The target is regulatory protein zeste from Rhipicephalus sanguineus, possibly a single domain of it.

Target sequence: MAEGASTSGTRGPRVSEGQREIVLAFMEEHPQLVSRAVELGPHFTVADRRRLWQQLADALNAEGPAQKRVDMWQEWWRKAVHDARHDAAAVAEVQR

Starting nanobody, numbered sequentially along the chain: EVQLVESGGGLVQAGGSLRLSCVASGITISSTVLAWYRQPPGNERDWVATIGSSGTAYADSVKGRFTVSRDNAKNTLYLQMNSLEPEDTATYYCWDIRNRIWGQGTLVTVSS

Predicted starting complex, target first:
Amino acid sequence: MAEGASTSGTRGPRVSEGQREIVLAFMEEHPQLVSRAVELGPHFTVADRRRLWQQLADALNAEGPAQKRVDMWQEWWRKAVHDARHDAAAVAEVQR
Amino acid sequence: EVQLVESGGGLVQAGGSLRLSCVASGITISSTVLAWYRQPPGNERDWVATIGSSGTAYADSVKGRFTVSRDNAKNTLYLQMNSLEPEDTATYYCWDIRNRIWGQGTLVTVSS
């Protein structure tokens, strides 16, 4: 079938329910990762944020099946949050 | 009810080895993602290692010296610590990431 078509731009395995649960648990334990930058004090540095994201990415890759670089896990999270906020707003409008 | 209990900590000379255990009850450790963290005296809790379905990962500071493993028959997570250094002194905790359960910790003191 599409062996050649799938090699370029090919999506890897989907992020699993288990991986999503790890992200949520990790974010709950490390709320600094979900805070806006303006809400963070001077003691939470860019290096601290990178270190925590590396830890999360390592945990996610240890679980699998999805495997991503740190920056790709960050991009995935940003999109997941955006989609969740959009869906929640839409549901709230309907269920007023 | 889910519990994690660490053991195996103690006083050891630099260069020595210890094996920590984390015994789980109320869960099956093969069905979750487990991590070891450590908290040096007066400092924040730092990540050490994670074991999941597809493999393991280690902090750079412990790679090659520490090994995380699990024994599903004993429902126990292990941390084998070799070539210990004084900076490894900390209380070591196991964390069930998925169920958000922490153990109470076991103290490791590495003397120079």
């Amino acid at each position: 079938m599409a062996e050649g078509a799938s090699t370029s731009g090919t999506r890897g395995p989907r992020v699993s329910e288990g991986q999503r649960e790890i992200v949520l648990a990790f974010m709950e334990e490390h709320p600094q990762l979900v805070s806006r930058a303006v809400e963070l004090g001077p003691h939470f540095t860019v290096a601290d944020r990178r270190r925590l994201w590396q830890q999360l990415a390592d945990a996610l890759n240890a679980e699998g099946p999805a495997q991503k670089r740190v920056d790709m896990w960050q991009e995935w999270w940003r999109k997941a949050v955006h989609d969740a906020r959009h869906d929640a707003a839409a549901v709230a409008e309907v269920q007023r | 009810e889910v519990q994690l209990v660490e053991s195996g900590g103690g006083l050891v000379q630099a260069g020595g080895s210890l094996r920590l255990s984390c015994v789980a009850s109320g869960i099956t450790i093969s069905s979750t993602v487990l991590a070891w963290y450590r908290q040096p005296p007066g400092n924040e809790r730092d990540w050490v290692a994670t074991i999941g379905s597809s493999g393991t990962a280690y902090a750079d500071s412990v790679k090659g010296r520490f090994t995380v493993s699990r024994d599903n028959a004993k429902n126990t997570l292990y941390l084998q610590m070799n070539s210990l250094e004084p900076e490894d002194t900390a209380t070591y905790y196991c964390w069930d990431i998925r169920n958000r359960i922490w153990g109470q910790g076991t103290l490791v003191t590495v003397s120079s």

All structures and binding effects described here are computed predictions, with no laboratory measurement behind them.

## Candidate 1: V33P/S54I

V33P/S54I is predicted to be harmless but no improvement, so the starting design remains the current lead. In CDR1, proline rests against the target's Ile22 and Glu63, as valine does. In CDR2, Ile54 trades serine's hydrogen bond to the backbone of target Glu63 for packing against Glu63 and Gly64. Its main-chain hydrogen bond with target Ala62 survives, which may explain the tolerance.

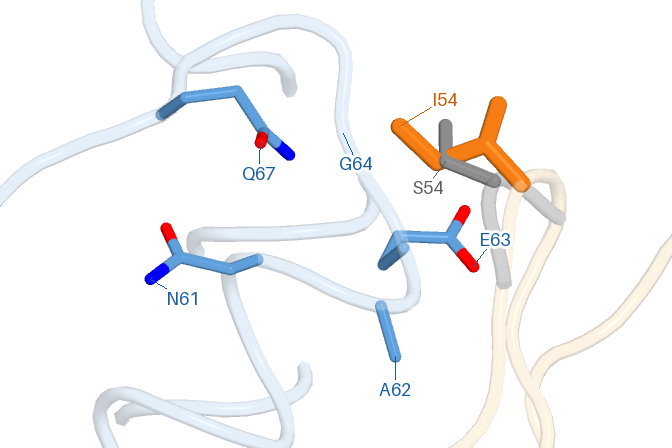
S54I near target Ala62, Glu63 and Gly64, with the old side chain gray, the new one orange and target residues blue. Only one of the repeated predictions is pictured each time, with dashes for its possible hydrogen bonds; only those that persist from model to model count as bonds in the text.

## Candidate 2: S53E/S54N/I97R

S53E/S54N/I97R ranks far worse, and the complex cannot be modelled reliably. In the current lead, both CDR2 serines hydrogen-bond to target Ala62 and Glu63, while CDR3's Ile97 lies against target Ile22. An acid beside Glu63 and a charge on that hydrophobic spot are both plausible liabilities.

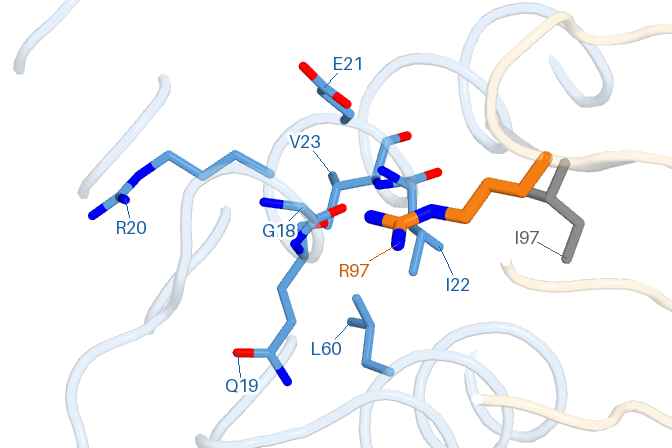
I97R overlaid on the earlier design's pose, near target Glu21 and Ile22.

## Candidate 3: T56V/A57E/R100G

The predicted effect of T56V/A57E/R100G is strongly negative, leaving no dependable pose. In CDR2, Thr56 only grazes the target, but Ala57 sits against target Asp58, which could repel a glutamate. Glycine in CDR3 also removes the arginine that packs against target Ala25 and forms a salt bridge with target Glu28.

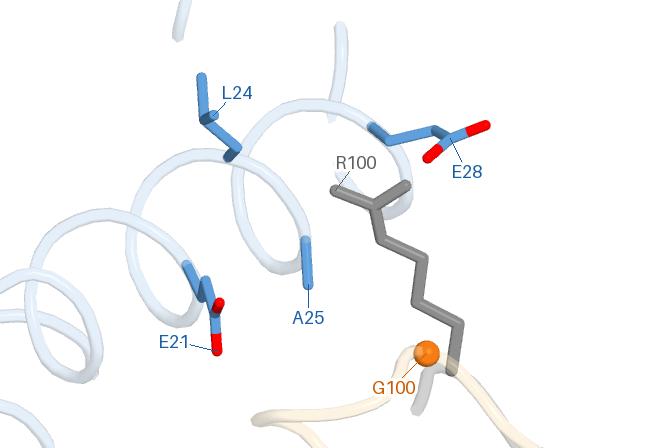
R100G beside target Leu24, Ala25 and Glu28.

## Candidate 4: V33P/S54R/I97M

V33P/S54R/I97M is predicted to be helpful and becomes the current lead. Arg54 keeps the main-chain bond with target Ala62 and lies along Glu63 and Pro65, where its positive charge may suit the acidic surface. Pro33 and Met97 both maintain hydrophobic contact with target Ile22, though position 33 no longer packs against Glu63.

Elsewhere, framework Tyr37 gains contact with target Glu29 and a hydrogen bond to His30. The binder's Trp95 reaches target Ala25, while its Trp47 leaves target Asp58. V33P also appears in candidate 1 without a gain, which hints at Arg54 or Met97, but neither is isolated.

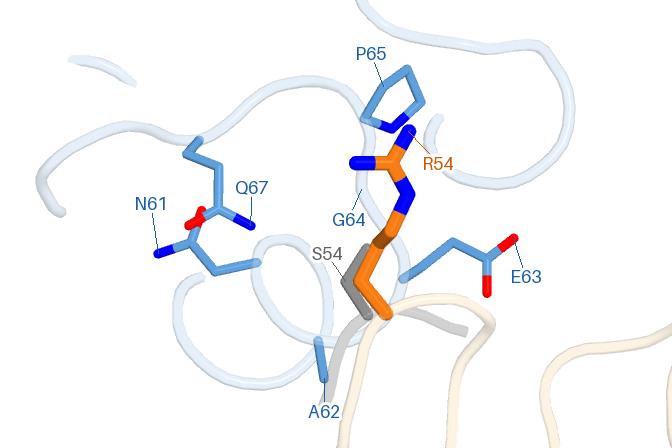
S54R alongside target Ala62, Glu63 and Pro65.

## Candidate 5: R98N/R100N

R98N/R100N ranks far below the current lead. Position 98 in CDR3 only skims the target with either side chain. Asn100 still touches target Ala25, but a neutral hydrogen bond replaces the salt bridge to Glu28, and the binder's Tyr37 loses its new contacts. Removing two positive charges opposite an acidic helix is a likely cause.

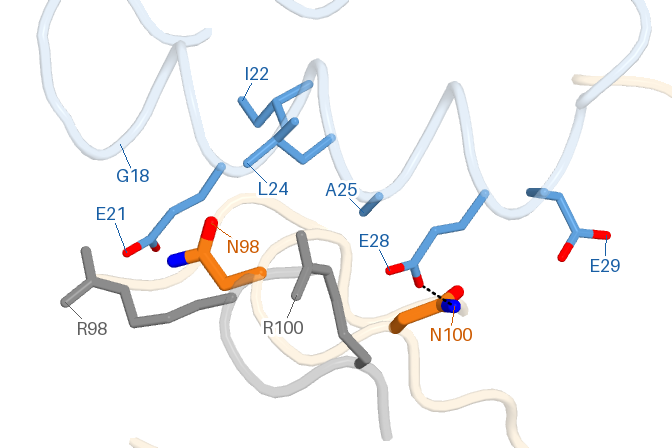
R98N and R100N facing target Glu21, Ala25 and Glu28.

## Candidate 6: P33V/G52S/A57K

P33V/G52S/A57K is predicted to be very harmful, with no trustworthy placement of the binder. Valine at 33 is accommodated in the starting design, so suspicion falls on CDR2. Gly52 lies just within reach of target Ala62 and Glu63, and Ala57 already touches target Asp58. Larger side chains may not fit, even when the charge is complementary.

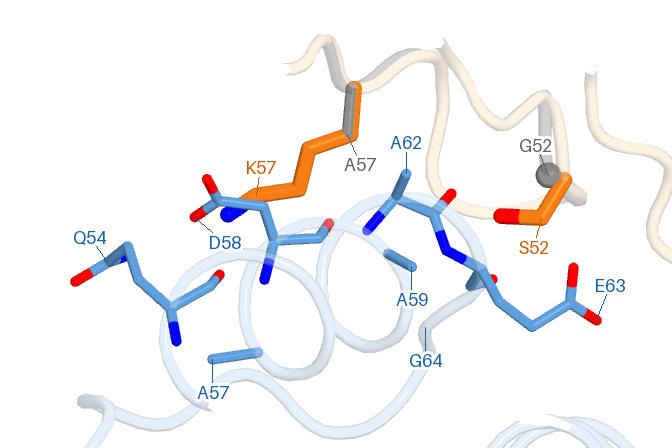
A57K and G52S superimposed on the earlier design's pose, with target Asp58, Ala62 and Glu63.

## Candidate 7: G52N/M97I/R98S

G52N/M97I/R98S has a large negative predicted effect and yields no credible complex. Ile97 restores the original partner of target Ile22, and Ser98 removes a charge that only brushes target Glu21 in the current lead. Asn52 may be the greater problem, since glycine permits tight spacing and backbone shapes that other residues resist.

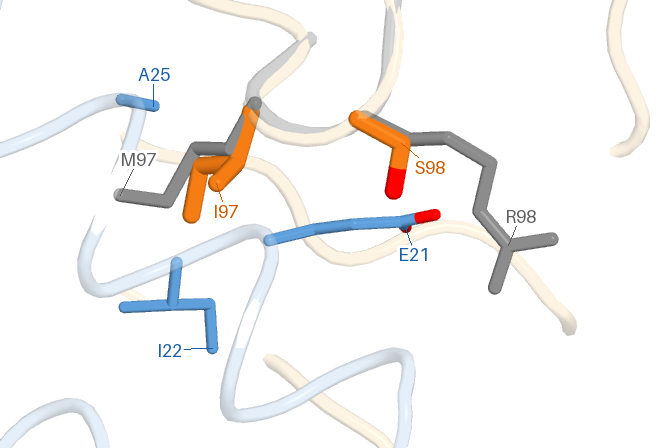
M97I and R98S placed on the earlier design's pose, by target Glu21, Ile22 and Ala25.

## Candidate 8: S53V/A57K

With S53V/A57K, the design ranks much worse and its binding mode is unresolved. Valine lacks the hydroxyl that Ser53 uses to hydrogen-bond to target Glu63. Lysine again puts a long side chain where a methyl group meets target Asp58. Either mutation could be responsible.

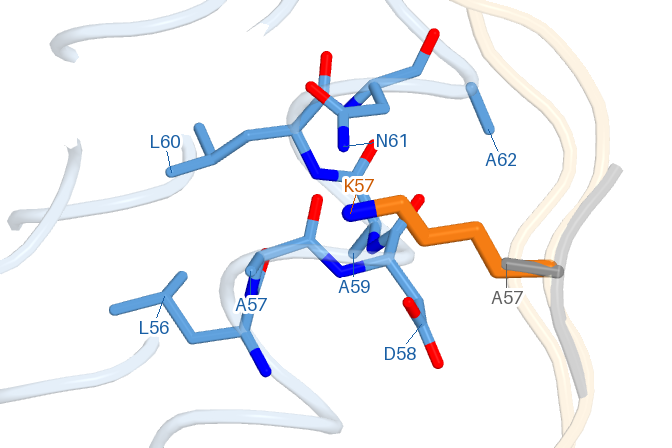
A57K overlaid on the earlier design's pose, near target Asp58 and Ala59.

## Candidate 9: G52L/R98K

G52L/R98K is predicted to be strongly harmful, and no reliable pose emerges. Lysine preserves the positive charge near target Glu21, making it the milder change. Leucine adds considerable bulk where CDR2 approaches target Ala62 and Glu63, so crowding there seems the likelier explanation.

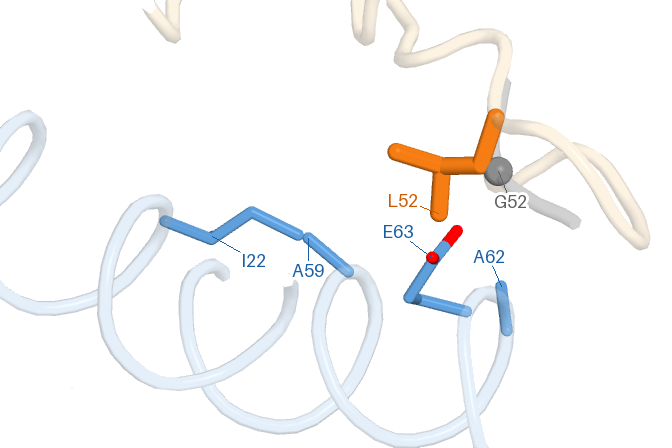
G52L among target Ile22, Ala59, Ala62 and Glu63.

## Candidate 10: G52S/R54K

G52S/R54K also ranks far worse, without a dependable model of the complex. Lys54 retains the charge and could in principle keep the main-chain bond to target Ala62. This suggests that even serine is too much at binder position 52, although the loss of arginine's packing may contribute.

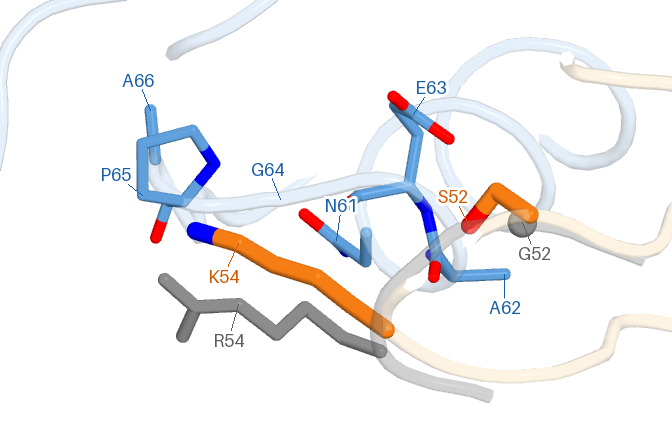
R54K and G52S mapped onto the earlier design's pose, beside target Ala62, Glu63 and Pro65.

## Candidate 11: S53R/A57L

For S53R/A57L, the predicted effect is sharply negative, and the binder cannot be placed with confidence. Arginine gives up serine's hydroxyl bond to target Glu63, though its charge should suit that partner. Leucine enlarges the side chain facing target Asp58. Acidic, basic and hydrophobic replacements of the binder's Ala57 now all appear in poor candidates, suggesting a size limit.

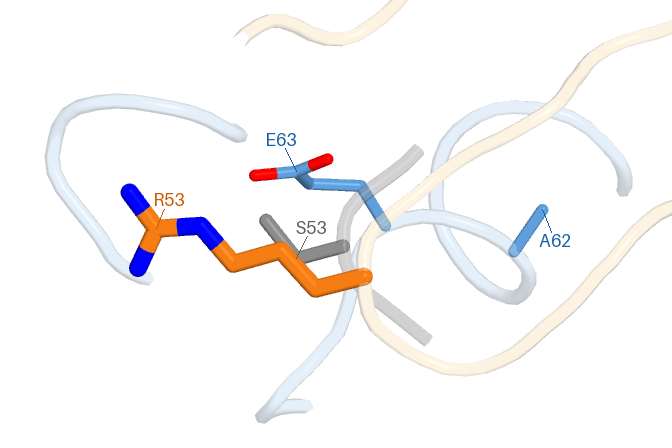
S53R next to target Ala62 and Glu63.

## Candidate 12: S53K/G55K

S53K/G55K ranks better, and both mutations join the current lead. Lys53 loses serine's side-chain hydrogen bond to target Glu63 but keeps the backbone bond and the packing. Lys55 preserves glycine's main-chain bond with target Ala62 and now packs against it too.

Farther away, framework Arg45 gains a salt bridge with target Glu29, Met97 reaches target Ala25, and Arg54 shifts from target Pro65 to Gly64. Extra packing and positive charge against an acidic surface could explain the gain, though the two lysines cannot be judged separately.

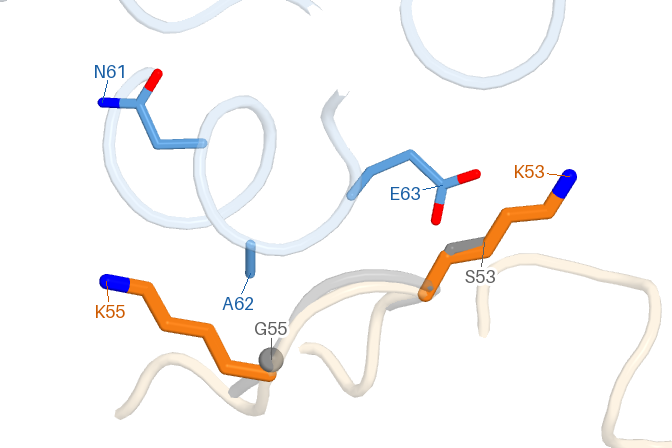
S53K and G55K with target Asn61, Ala62 and Glu63.

## Candidate 13: A57K/R100E

A57K/R100E is predicted to be highly harmful and gives no convincing pose. In the current lead, Arg100 lies across target Leu24 and Ala25 and pairs with Glu28. Glutamate would turn that attraction into repulsion, while Lys57 brings back the suspected crowding at target Asp58.

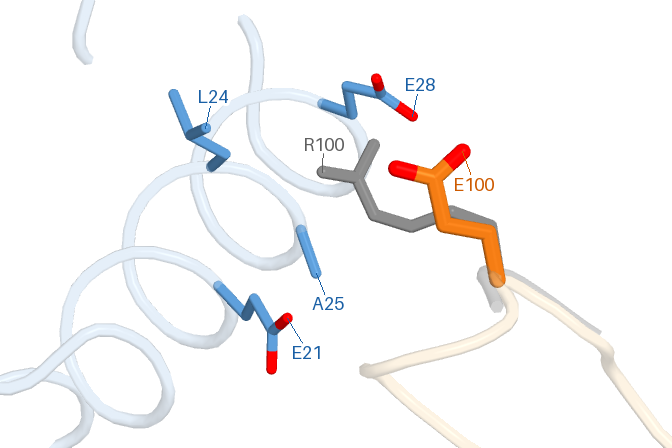
R100E superimposed on the earlier design's pose, opposite target Leu24, Ala25 and Glu28.

## Candidate 14: T50V/K53H

T50V/K53H ranks far worse. In CDR2, Val50 touches target Ala59 just as threonine does, and His53 adds hydrogen bonds to target Ala62 and Glu63. Framework Asp46 even gains a salt bridge with target Arg51. Against this, lysine's charge is gone and CDR3 loses some packing on target Leu24 and Ala25. The contacts do not readily explain so large a drop.

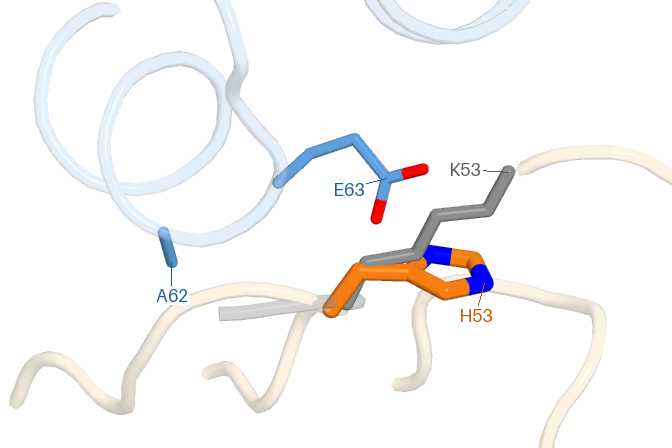
K53H beside target Ala62 and Glu63.

## Candidate 15: K55W/R100L

The predicted effect of K55W/R100L is heavily negative, with no reliable structure to inspect. Leucine cannot replace Arg100's salt bridge to target Glu28, and tryptophan puts a rigid ring where flexible Lys55 meets target Ala62. Both remove positive charge, which may compound the damage.

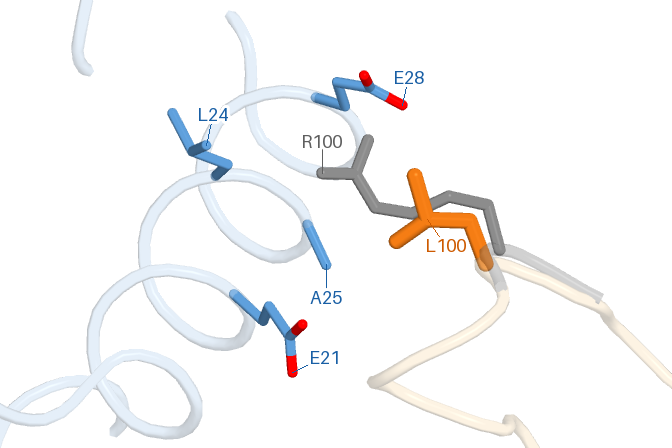
R100L laid over the earlier design's pose, near target Leu24, Ala25 and Glu28.

## Candidate 16: R54A/K55P

R54A/K55P ranks much worse, and its docking is uncertain. In the current lead, both positions make main-chain hydrogen bonds with target Ala62. Proline has no backbone NH to donate and may distort the loop, while alanine would forfeit much of arginine's packing against target Glu63 and Gly64.

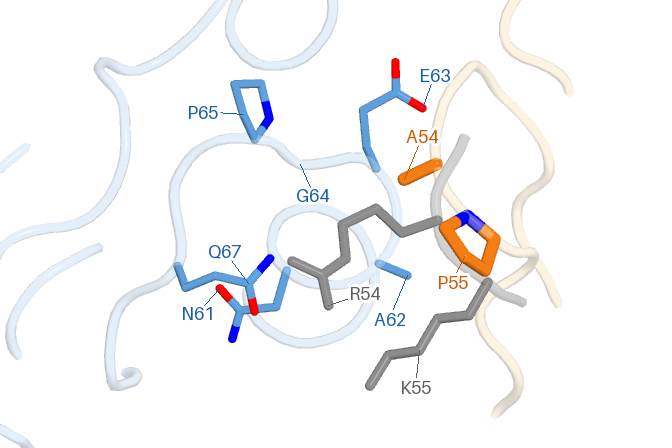
R54A and K55P near target Ala62, Glu63 and Gly64.

## Candidate 17: R98S/R100H

R98S/R100H is predicted to be very harmful. In the current lead, Arg98 now forms a salt bridge with target Glu21, so these mutations remove both that bridge and Arg100's to target Glu28. His100 makes hydrogen bonds to target Glu28 and Glu29, and Lys53 gains a bridge to target Glu63, but framework Tyr37 loses its contacts. The new interactions apparently cannot replace the CDR3 charges.

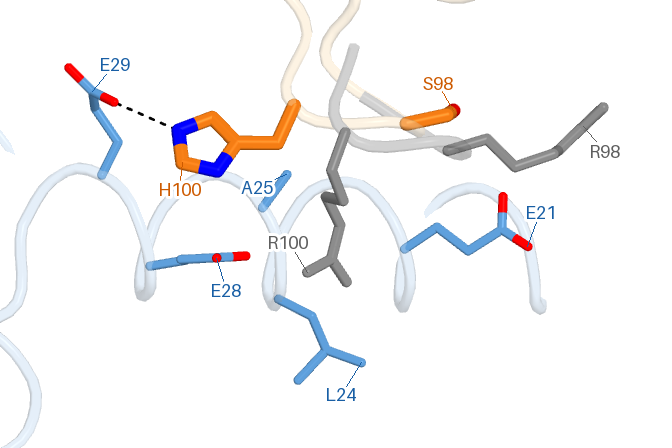
R98S and R100H facing target Glu21, Glu28 and Glu29.

## Candidate 18: T56V/W95L

T56V/W95L has a positive predicted effect and becomes the current lead. Val56, like threonine, only grazes target Ala62. In CDR3, Leu95 gives up tryptophan's packing against target Ala25 and Glu29 and hardly reaches the target. Other binder residues gain packing: Pro33 on target Gly18, Arg45 on Glu29 and Trp47 on Phe26. The smaller residue may let this face settle closer, but a contribution from Val56 cannot be excluded.

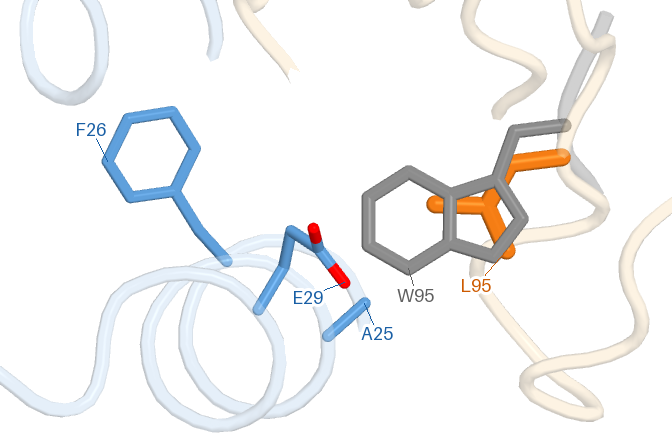
W95L opposite target Ala25, Phe26 and Glu29.

## The overall best design and what the predictions favor

Candidate 18 is the best design, ranking far better than the start. It carries V33P/S53K/S54R/G55K/T56V/W95L/I97M, accumulated from candidates 4, 12 and 18.

Final sequence: EVQLVESGGGLVQAGGSLRLSCVASGITISSTPLAWYRQPPGNERDWVATIGKRKVAYADSVKGRFTVSRDNAKNTLYLQMNSLEPEDTATYYCLDMRNRIWGQGTLVTVSS

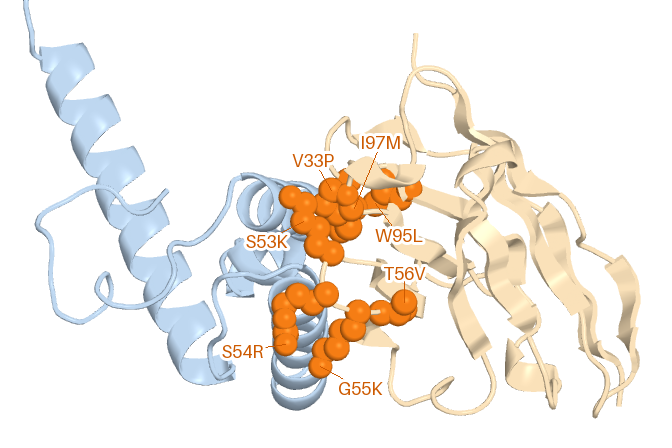
The final complex, with the target pale blue, the binder pale orange and side chains that differ from the start shown as orange spheres.

The predictions favor a binder that meets this acidic, largely helical surface with positive charge. Arginines at binder positions 98, 100 and 45 pair with target Glu21, Glu28 and Glu29, respectively. Nonpolar side chains supply the packing nearby, with Pro33 and Met97 on target Ile22 and Trp47 on target Phe26, while leucine suffices at 95. The framework also contributes hydrogen bonds, from Tyr37 to target His30 and from Glu44 to target Gln32.

In CDR2, the favored arrangement is a backbone that hydrogen-bonds to target Ala62 and Glu63, carrying Lys53, Arg54 and Lys55 between small residues at 52 and 57.

Because every candidate combines mutations, rules for single positions remain inferences. Still, every candidate that replaces the binder's Gly52, Ala57 or Arg100 ranks far worse. The predictions therefore argue against enlarging the first two, even to add positive charge, and against neutralizing or reversing the charge of the third. More tentatively, they disfavor an acid at 53 or a proline at 55.